Designing a minibinder against the catalytic subunit of molybdopterin synthase

The target is the catalytic subunit of a bacterial molybdopterin synthase, an enzyme that helps build the molybdenum cofactor. Its sequence is: MKKIFTQREPIEIGLILAENSMPHDGSDVVFIGKVRNNSRSKEVLFIDYEIYDSMAIKEMSKIADEAIEKWNLSRVIIVHRYGRVNIGEASIVIITSSPHREESYSGSRYIIDEIKKRVPIWKKEYYTDGSEWIGDRN

The site spans helices, strands and loops, with exposed aromatic and other nonpolar side chains lying among charged ones. The starting design is a 64-residue minibinder that lays two helices across this surface: MKRVSDMTREELERRLDELEREMTRLIRALYENSSGSREKRELLQKAMRSIMKELKEIERELAR

Modelled complex:
């Protein structure tokens, strides 16, 4: 099962976790990427994420399919935000599910690493001193 | 250059593929330049925004 979303709204992580996987799954691995209050030795106000959403969904879907094939995952959920994301909020949530934990971990790590390299989502960090930084979503 | 409104469906699809491939290259370049100069990163982002604008125009035309 594969679910790929992009959204401006805060991610309802509790609702996503309440949705169960298959009865034969013995593991769920959850990765939550959050906005920290400090980056590049500066205090962060917030991050604005820019996205080309149709391509972002297609690329994340391909990455999920690759992970499913490599590790025989039963479930992949990816939710990435765009627009303004505040300190402490999740910018991305990834859930991988499988009968055994090793495959869920491997799938999760693969997915986040490939997203950084392939998906057209990029960020602008705004700092309390009025300066800004532009880069990849990492 | 030919305007998006003047392209055939086949031309629009070919251009979409071309621009998505260029977007992929720019995303990788931005990732590789995360520690690079601010000027380089700003140029990459400007190119990505320009491509995104044209991609959105093509998608609207294809949806007609």

On the binder's first helix, Met23 and Ile27 cover a patch formed by target Met55, Arg118, Val119 and Pro120, while Glu20 pairs with target Lys58. On the second, Gln45, Met48 and Met52 gather around target Trp122, and Met52, Leu55, Lys56 and Glu59 line up along target Tyr52. All structures and binding outcomes here are computer predictions of the interface, not measurements.

What happens when binder methionine 23 is swapped to tyrosine? The mutant comes out far behind the starting design in the prediction. Methionine rests against target Met55 and Pro120, whereas with tyrosine the binder cannot be placed with confidence. A rigid ring with a polar tip probably fits poorly where a slim, flexible chain lay. Met23 stays.

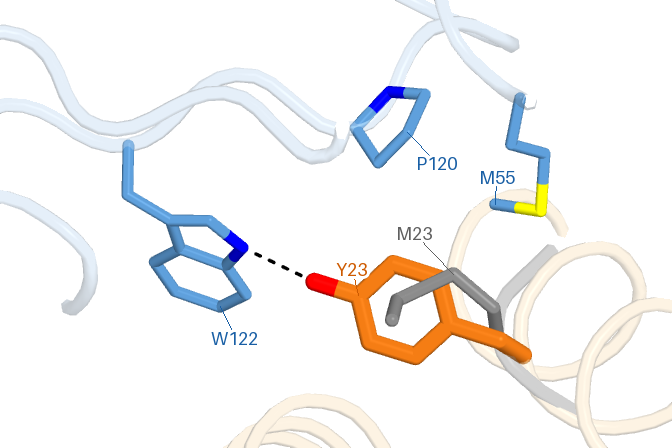
Binder methionine 23 to tyrosine, with the old side chain in gray, the new one in orange, and target Met55, Pro120 and Trp122 in blue. Throughout, dashed lines are the polar contacts of just the one model drawn; the description keeps to bonds found in a majority of the models.

How does the design respond to changing binder glutamate 59 to histidine? It comes out about level with the start. Glutamate hydrogen bonds to target Tyr52 and Ser54, and histidine keeps the bond and the packing with Tyr52 but lets go of Ser54. Elsewhere, binder Glu20 gains contact with that tyrosine as binder Lys56 loses it. These and other shifts may cancel, and Glu59 remains.

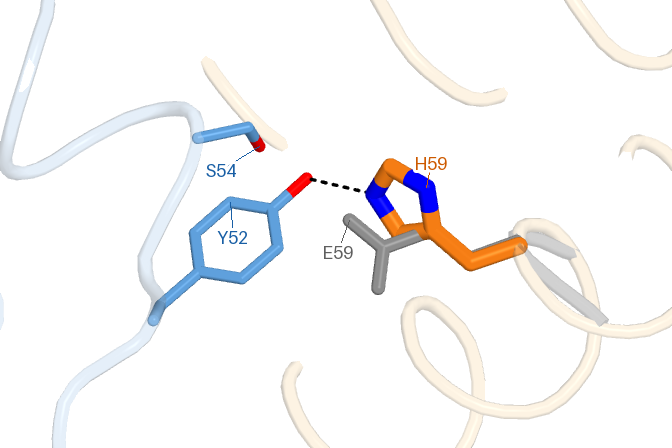
Binder glutamate 59 to histidine beside target Tyr52 and Ser54, with the old binder laid onto the new pose.

What about binder isoleucine 27 to valine, which removes one carbon? This mutant outperforms the start in silico and becomes the best design so far. Both side chains sit against target Arg118, Val119 and Pro120, so the nonpolar cover is preserved. On the other helix, binder Glu42 now reaches target Ile134. The binder may settle a little differently, but the contacts offer no clear cause for the gain.

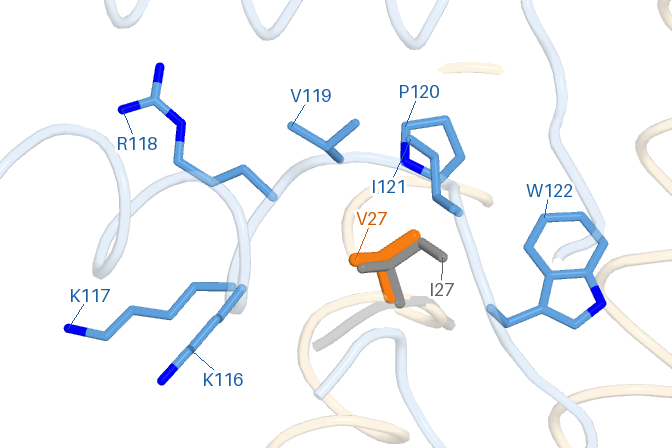
Binder isoleucine 27 to valine, with the target stretch from Lys116 to Trp122.

Does it matter if binder threonine 24 is changed to serine? The mutant comes out ahead in the prediction, and Ser24 is carried forward. Either residue only grazes target Met55 from the first helix, so the contacts do not explain the result. One possibility is that a smaller side chain sits more easily at this edge.

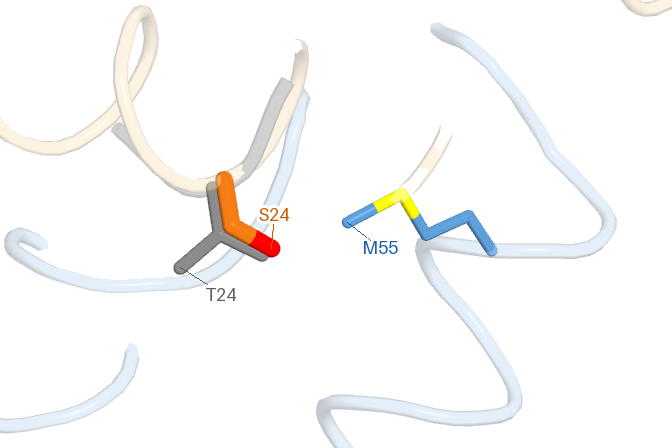
Binder threonine 24 to serine, near target Met55.

On the second helix, how does binder glutamine 45 to valine fare? It outperforms the best design so far in silico and is kept. Glutamine lies against target Trp122 and Ile134 and hydrogen bonds to the backbone of target Lys123 and Gly135. Valine gives up those bonds and nestles against target Trp122 and Trp133. Meanwhile binder Met23 reaches target Trp122, binder Ser34 meets target Arg137, and binder Arg38 bonds to the backbone of target Ser131. A compact nonpolar group seems to suit the tryptophans better than a long amide, whose hydrogen bonds must repay the cost of shedding water.

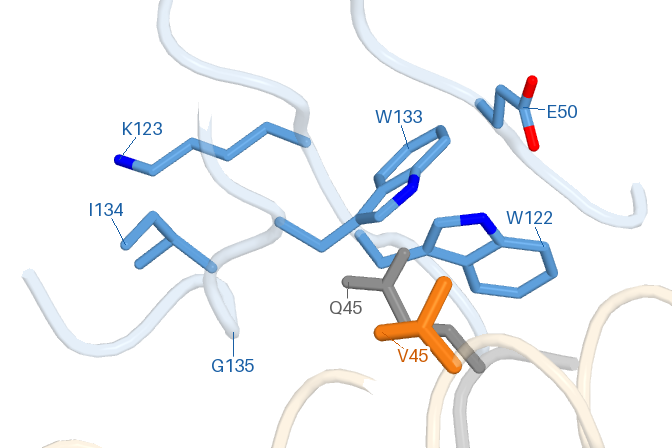
Binder glutamine 45 to valine, among target Glu50, Trp122, Lys123, Trp133, Ile134 and Gly135.

What follows from reversing a charge, with binder lysine 56 to glutamate? The prediction is essentially unchanged. Lysine leans on target Tyr52, while glutamate makes no lasting contact with the target. That contact appears to contribute little, perhaps because other residues of the second helix also cover the ring. Lys56 is retained.

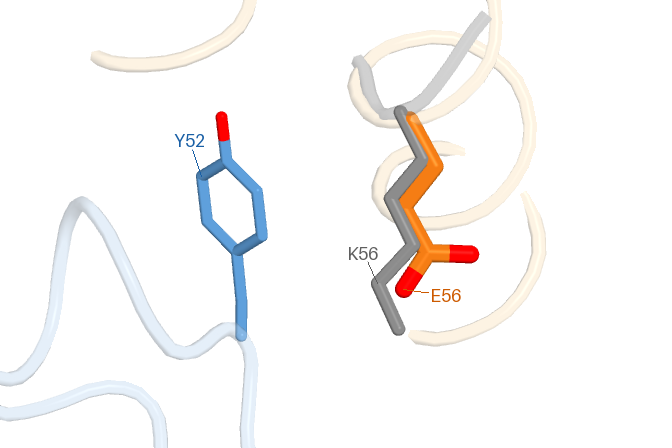
Binder lysine 56 to glutamate, near target Tyr52.

Suppose binder methionine 23 goes to arginine, another long, flexible residue? The mutant underperforms in silico by a wide margin and is dropped. By now methionine touches target Met55, Pro120 and Trp122, and with arginine no reliable bound arrangement emerges. Burying a charge among these nonpolar groups is probably costly. Together with the tyrosine result, this suggests that the position needs a side chain both slim and nonpolar.

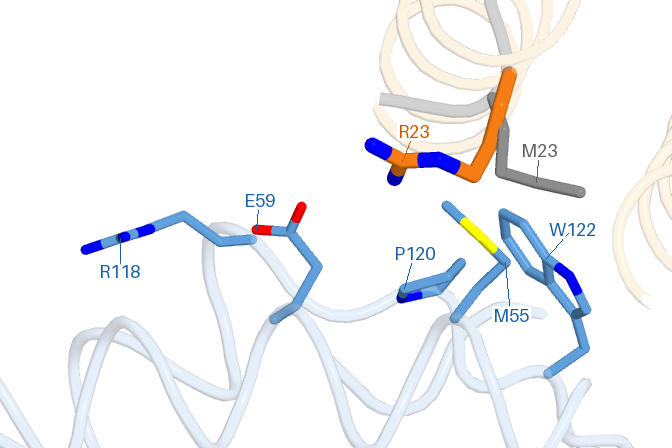
Binder methionine 23 to arginine, with target Met55, Glu59, Arg118, Pro120 and Trp122.

What do two binder swaps do together, glutamate 32 to aspartate and methionine 52 to arginine? The pair comes out ahead in the prediction, and both join the best design so far. Binder Glu32 has no steady partner on the target, and Asp32 only brushes target Arg137. Binder Arg52 preserves methionine's contacts with target Tyr52 and Trp122, and adds a salt bridge to target Glu50 and a hydrogen bond to the backbone of target Ile51. Arginine can lie along aromatic rings while its tip reaches polar partners, which plausibly suits this spot. Elsewhere, binder Met23, Tyr31 and Ser34 pick up target Tyr52, Asp136 and Gly135 respectively, while some other contacts lapse. Since neither swap is made alone, the credit belongs to the pair.

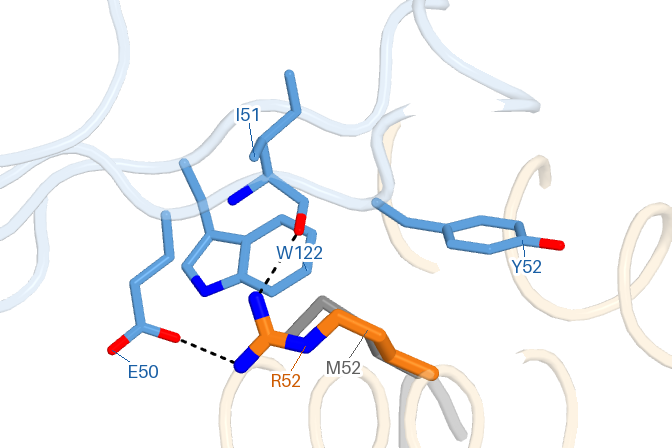
Binder methionine 52 to arginine, with target Glu50, Ile51, Tyr52 and Trp122.

Where does binder arginine 38 to lysine leave the design? About where it was, in silico. Lysine keeps the positive charge and still lies against target Glu132, but loses arginine's hydrogen bond to the backbone of target Ser131. This bond near the start of the second helix therefore seems dispensable. Arg38 stays in place.

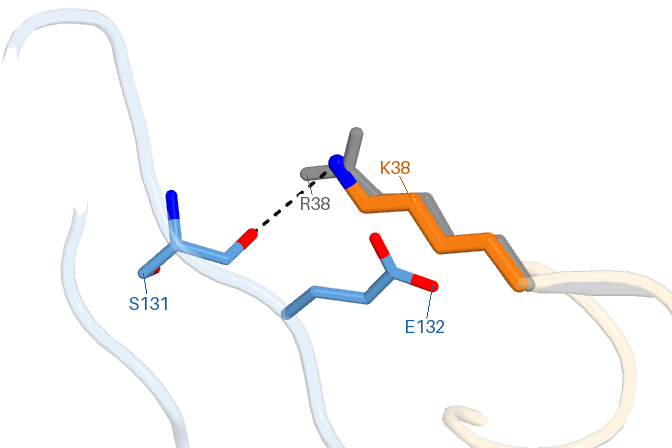
Binder arginine 38 to lysine, beside target Ser131 and Glu132.

And if binder valine 27 returns to isoleucine? The two versions are roughly tied in the prediction, so Val27 remains. Isoleucine covers the same target Arg118, Val119 and Pro120 and extends to Trp122, while binder Met23 loses touch with target Tyr52. Valine's earlier advantage does not reappear, which suggests that the worth of a small swap depends on the rest of the design.

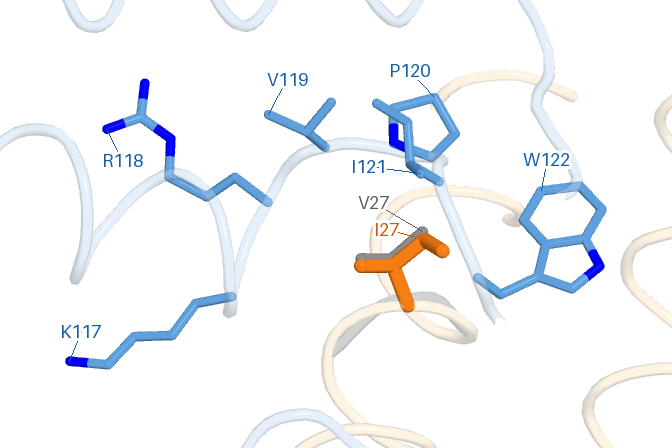
Binder valine 27 to isoleucine, with the target stretch from Lys117 to Trp122.

What comes of removing a side chain, with binder serine 24 to glycine? The mutant performs about as well in silico as the best design so far. Glycine, like serine, only skims target Met55, so the serine hydroxyl appears to add little at the interface. The design keeps Ser24.

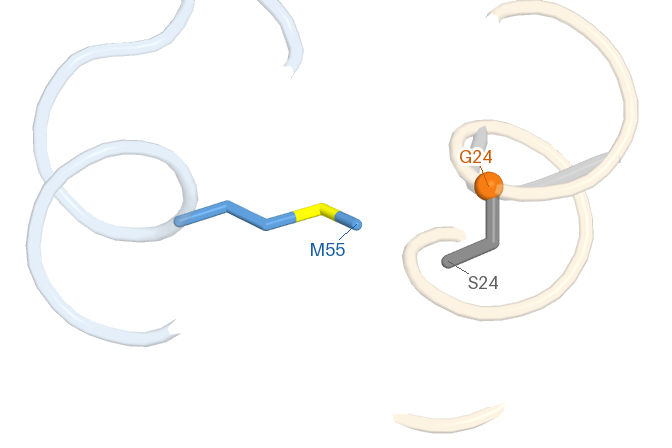
Binder serine 24 to glycine, near target Met55.

How does binder valine 45 to leucine compare? It comes out behind in the prediction, and valine is retained. Leucine meets the same target Trp122 and Trp133, but binder Met23, Tyr31 and Ser34 lose their respective contacts with target Tyr52, Asp136 and Gly135. New contacts from binder Leu30 and Arg49 apparently do not compensate. The longer side chain may nudge the binder out of its closest fit.

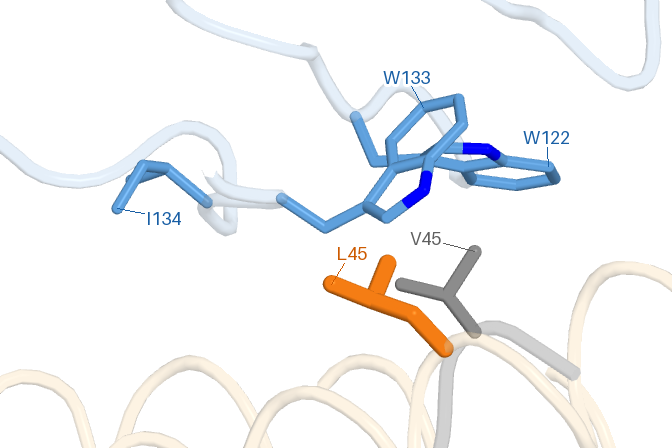
Binder valine 45 to leucine, with target Trp122, Trp133 and Ile134.

What is the effect of binder serine 24 to glutamate combined with aspartate 32 to histidine? This mutant falls far behind in the prediction, and neither swap is kept. The old residues lie just within reach of target Met55 and Arg137 respectively, and after the swaps the binder's placement is uncertain. A long, charged residue might be unwelcome at binder position 24, where serine and glycine both serve, but the histidine could equally be responsible.

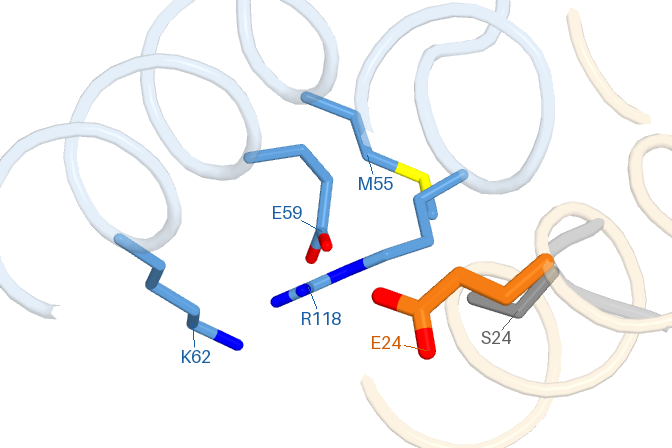
Binder serine 24 to glutamate near target Met55, Glu59, Lys62 and Arg118, with the mutant laid onto the earlier design's pose.

How about binder valine 45 to methionine along with arginine 49 to lysine? Together they underperform heavily in silico, and both are discarded. Locally little changes: methionine still touches target Trp122 and Trp133, and lysine keeps the salt bridge to target Glu50 and the contact with Trp133. Yet binder Met23, Tyr31 and Ser34 lose the same contacts as in the leucine mutant. That is consistent with position 45 favoring a short side chain, although the lysine's share cannot be separated.

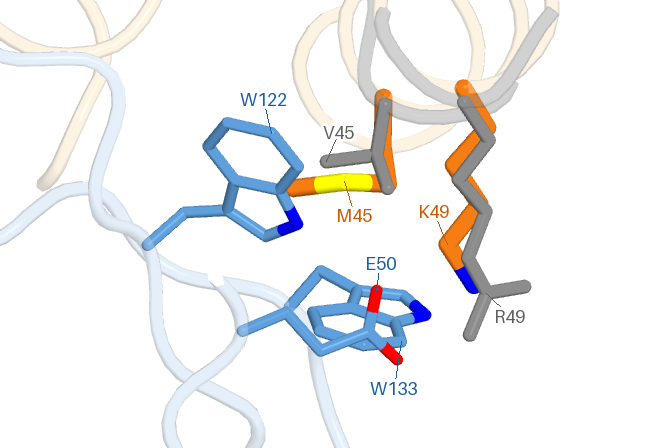
Binder valine 45 to methionine and arginine 49 to lysine, with target Glu50, Trp122 and Trp133.

In the loop between the helices, what does binder serine 34 to alanine do? It leaves the prediction about even. Serine hydrogen bonds to the backbone of target Asp136 and Arg137. Alanine loses those bonds but stays against target Gly135 and Arg137, and its backbone bonds to target Arg40, while binder Leu30 gains contact with target Gly135. The exchange seems to balance, and Ser34 stays.

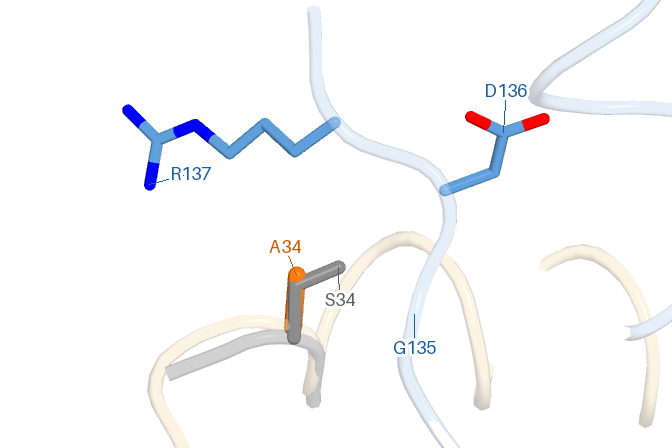
Binder serine 34 to alanine, beside target Gly135, Asp136 and Arg137.

What happens with binder leucine 30 to phenylalanine, on the first helix? The mutant underperforms the best design so far in silico and is set aside. Leucine makes only glancing contact with target Trp122, Ile134 and Gly135, whereas the ring presses against these and Trp133 too. However, binder Tyr31 loses target Arg137, and binder Ser34 loses target Gly135 and its bond to the Asp136 backbone. The added bulk may gain contact locally at the price of prying the target's loop away from the binder's.

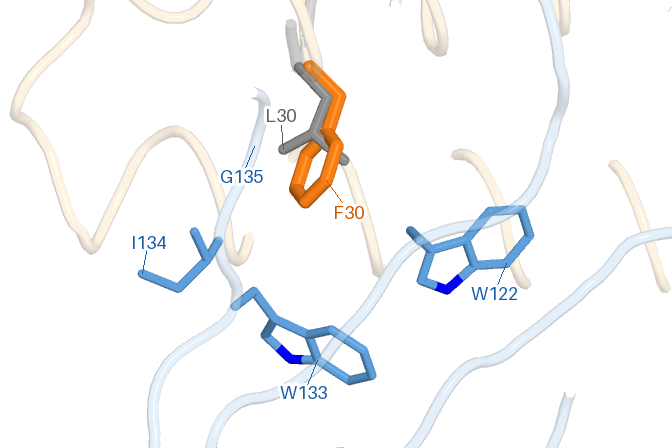
Binder leucine 30 to phenylalanine, with target Trp122, Trp133, Ile134 and Gly135.

The best design overall carries threonine 24 to serine, isoleucine 27 to valine, glutamate 32 to aspartate, glutamine 45 to valine and methionine 52 to arginine. It comes out far ahead of the start in the prediction, with a confidently modelled interface. Its sequence is: MKRVSDMTREELERRLDELEREMSRLVRALYDNSSGSREKRELLVKAMRSIRKELKEIERELAR

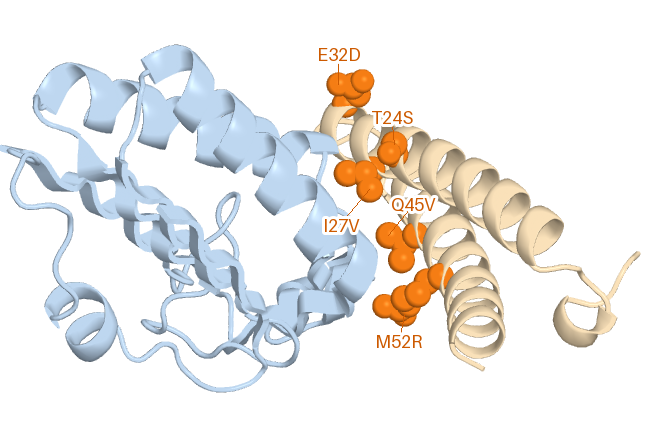
The whole final complex, with the target in pale blue, the binder in pale orange, and the side chains that differ from the start as orange spheres.

Against this target, the predictions favor closely sized nonpolar side chains over Met55, Pro120, Trp122 and Trp133. On the binder, that means methionine at 23, valine or isoleucine at 27 and a compact valine at 45, alongside the unvaried Met48. Arginine at binder position 52, favored together with Asp32, links target Tyr52 and Trp122 to the acidic Glu50, which also pairs with binder Arg49. Binder Glu20, Tyr31, Arg41 and Leu55 add modelled contacts whose importance is untested.

Around this core, the predictions favor a small residue at binder position 24 and tolerate alanine at 34, lysine at 38, glutamate at 56 and histidine at 59. They disfavor tyrosine or arginine at 23, longer side chains at 45, phenylalanine at 30, and the combination of Glu24 with His32. Added bulk that gains contacts in one place but disturbs the neighboring fit tends to come out behind in the prediction.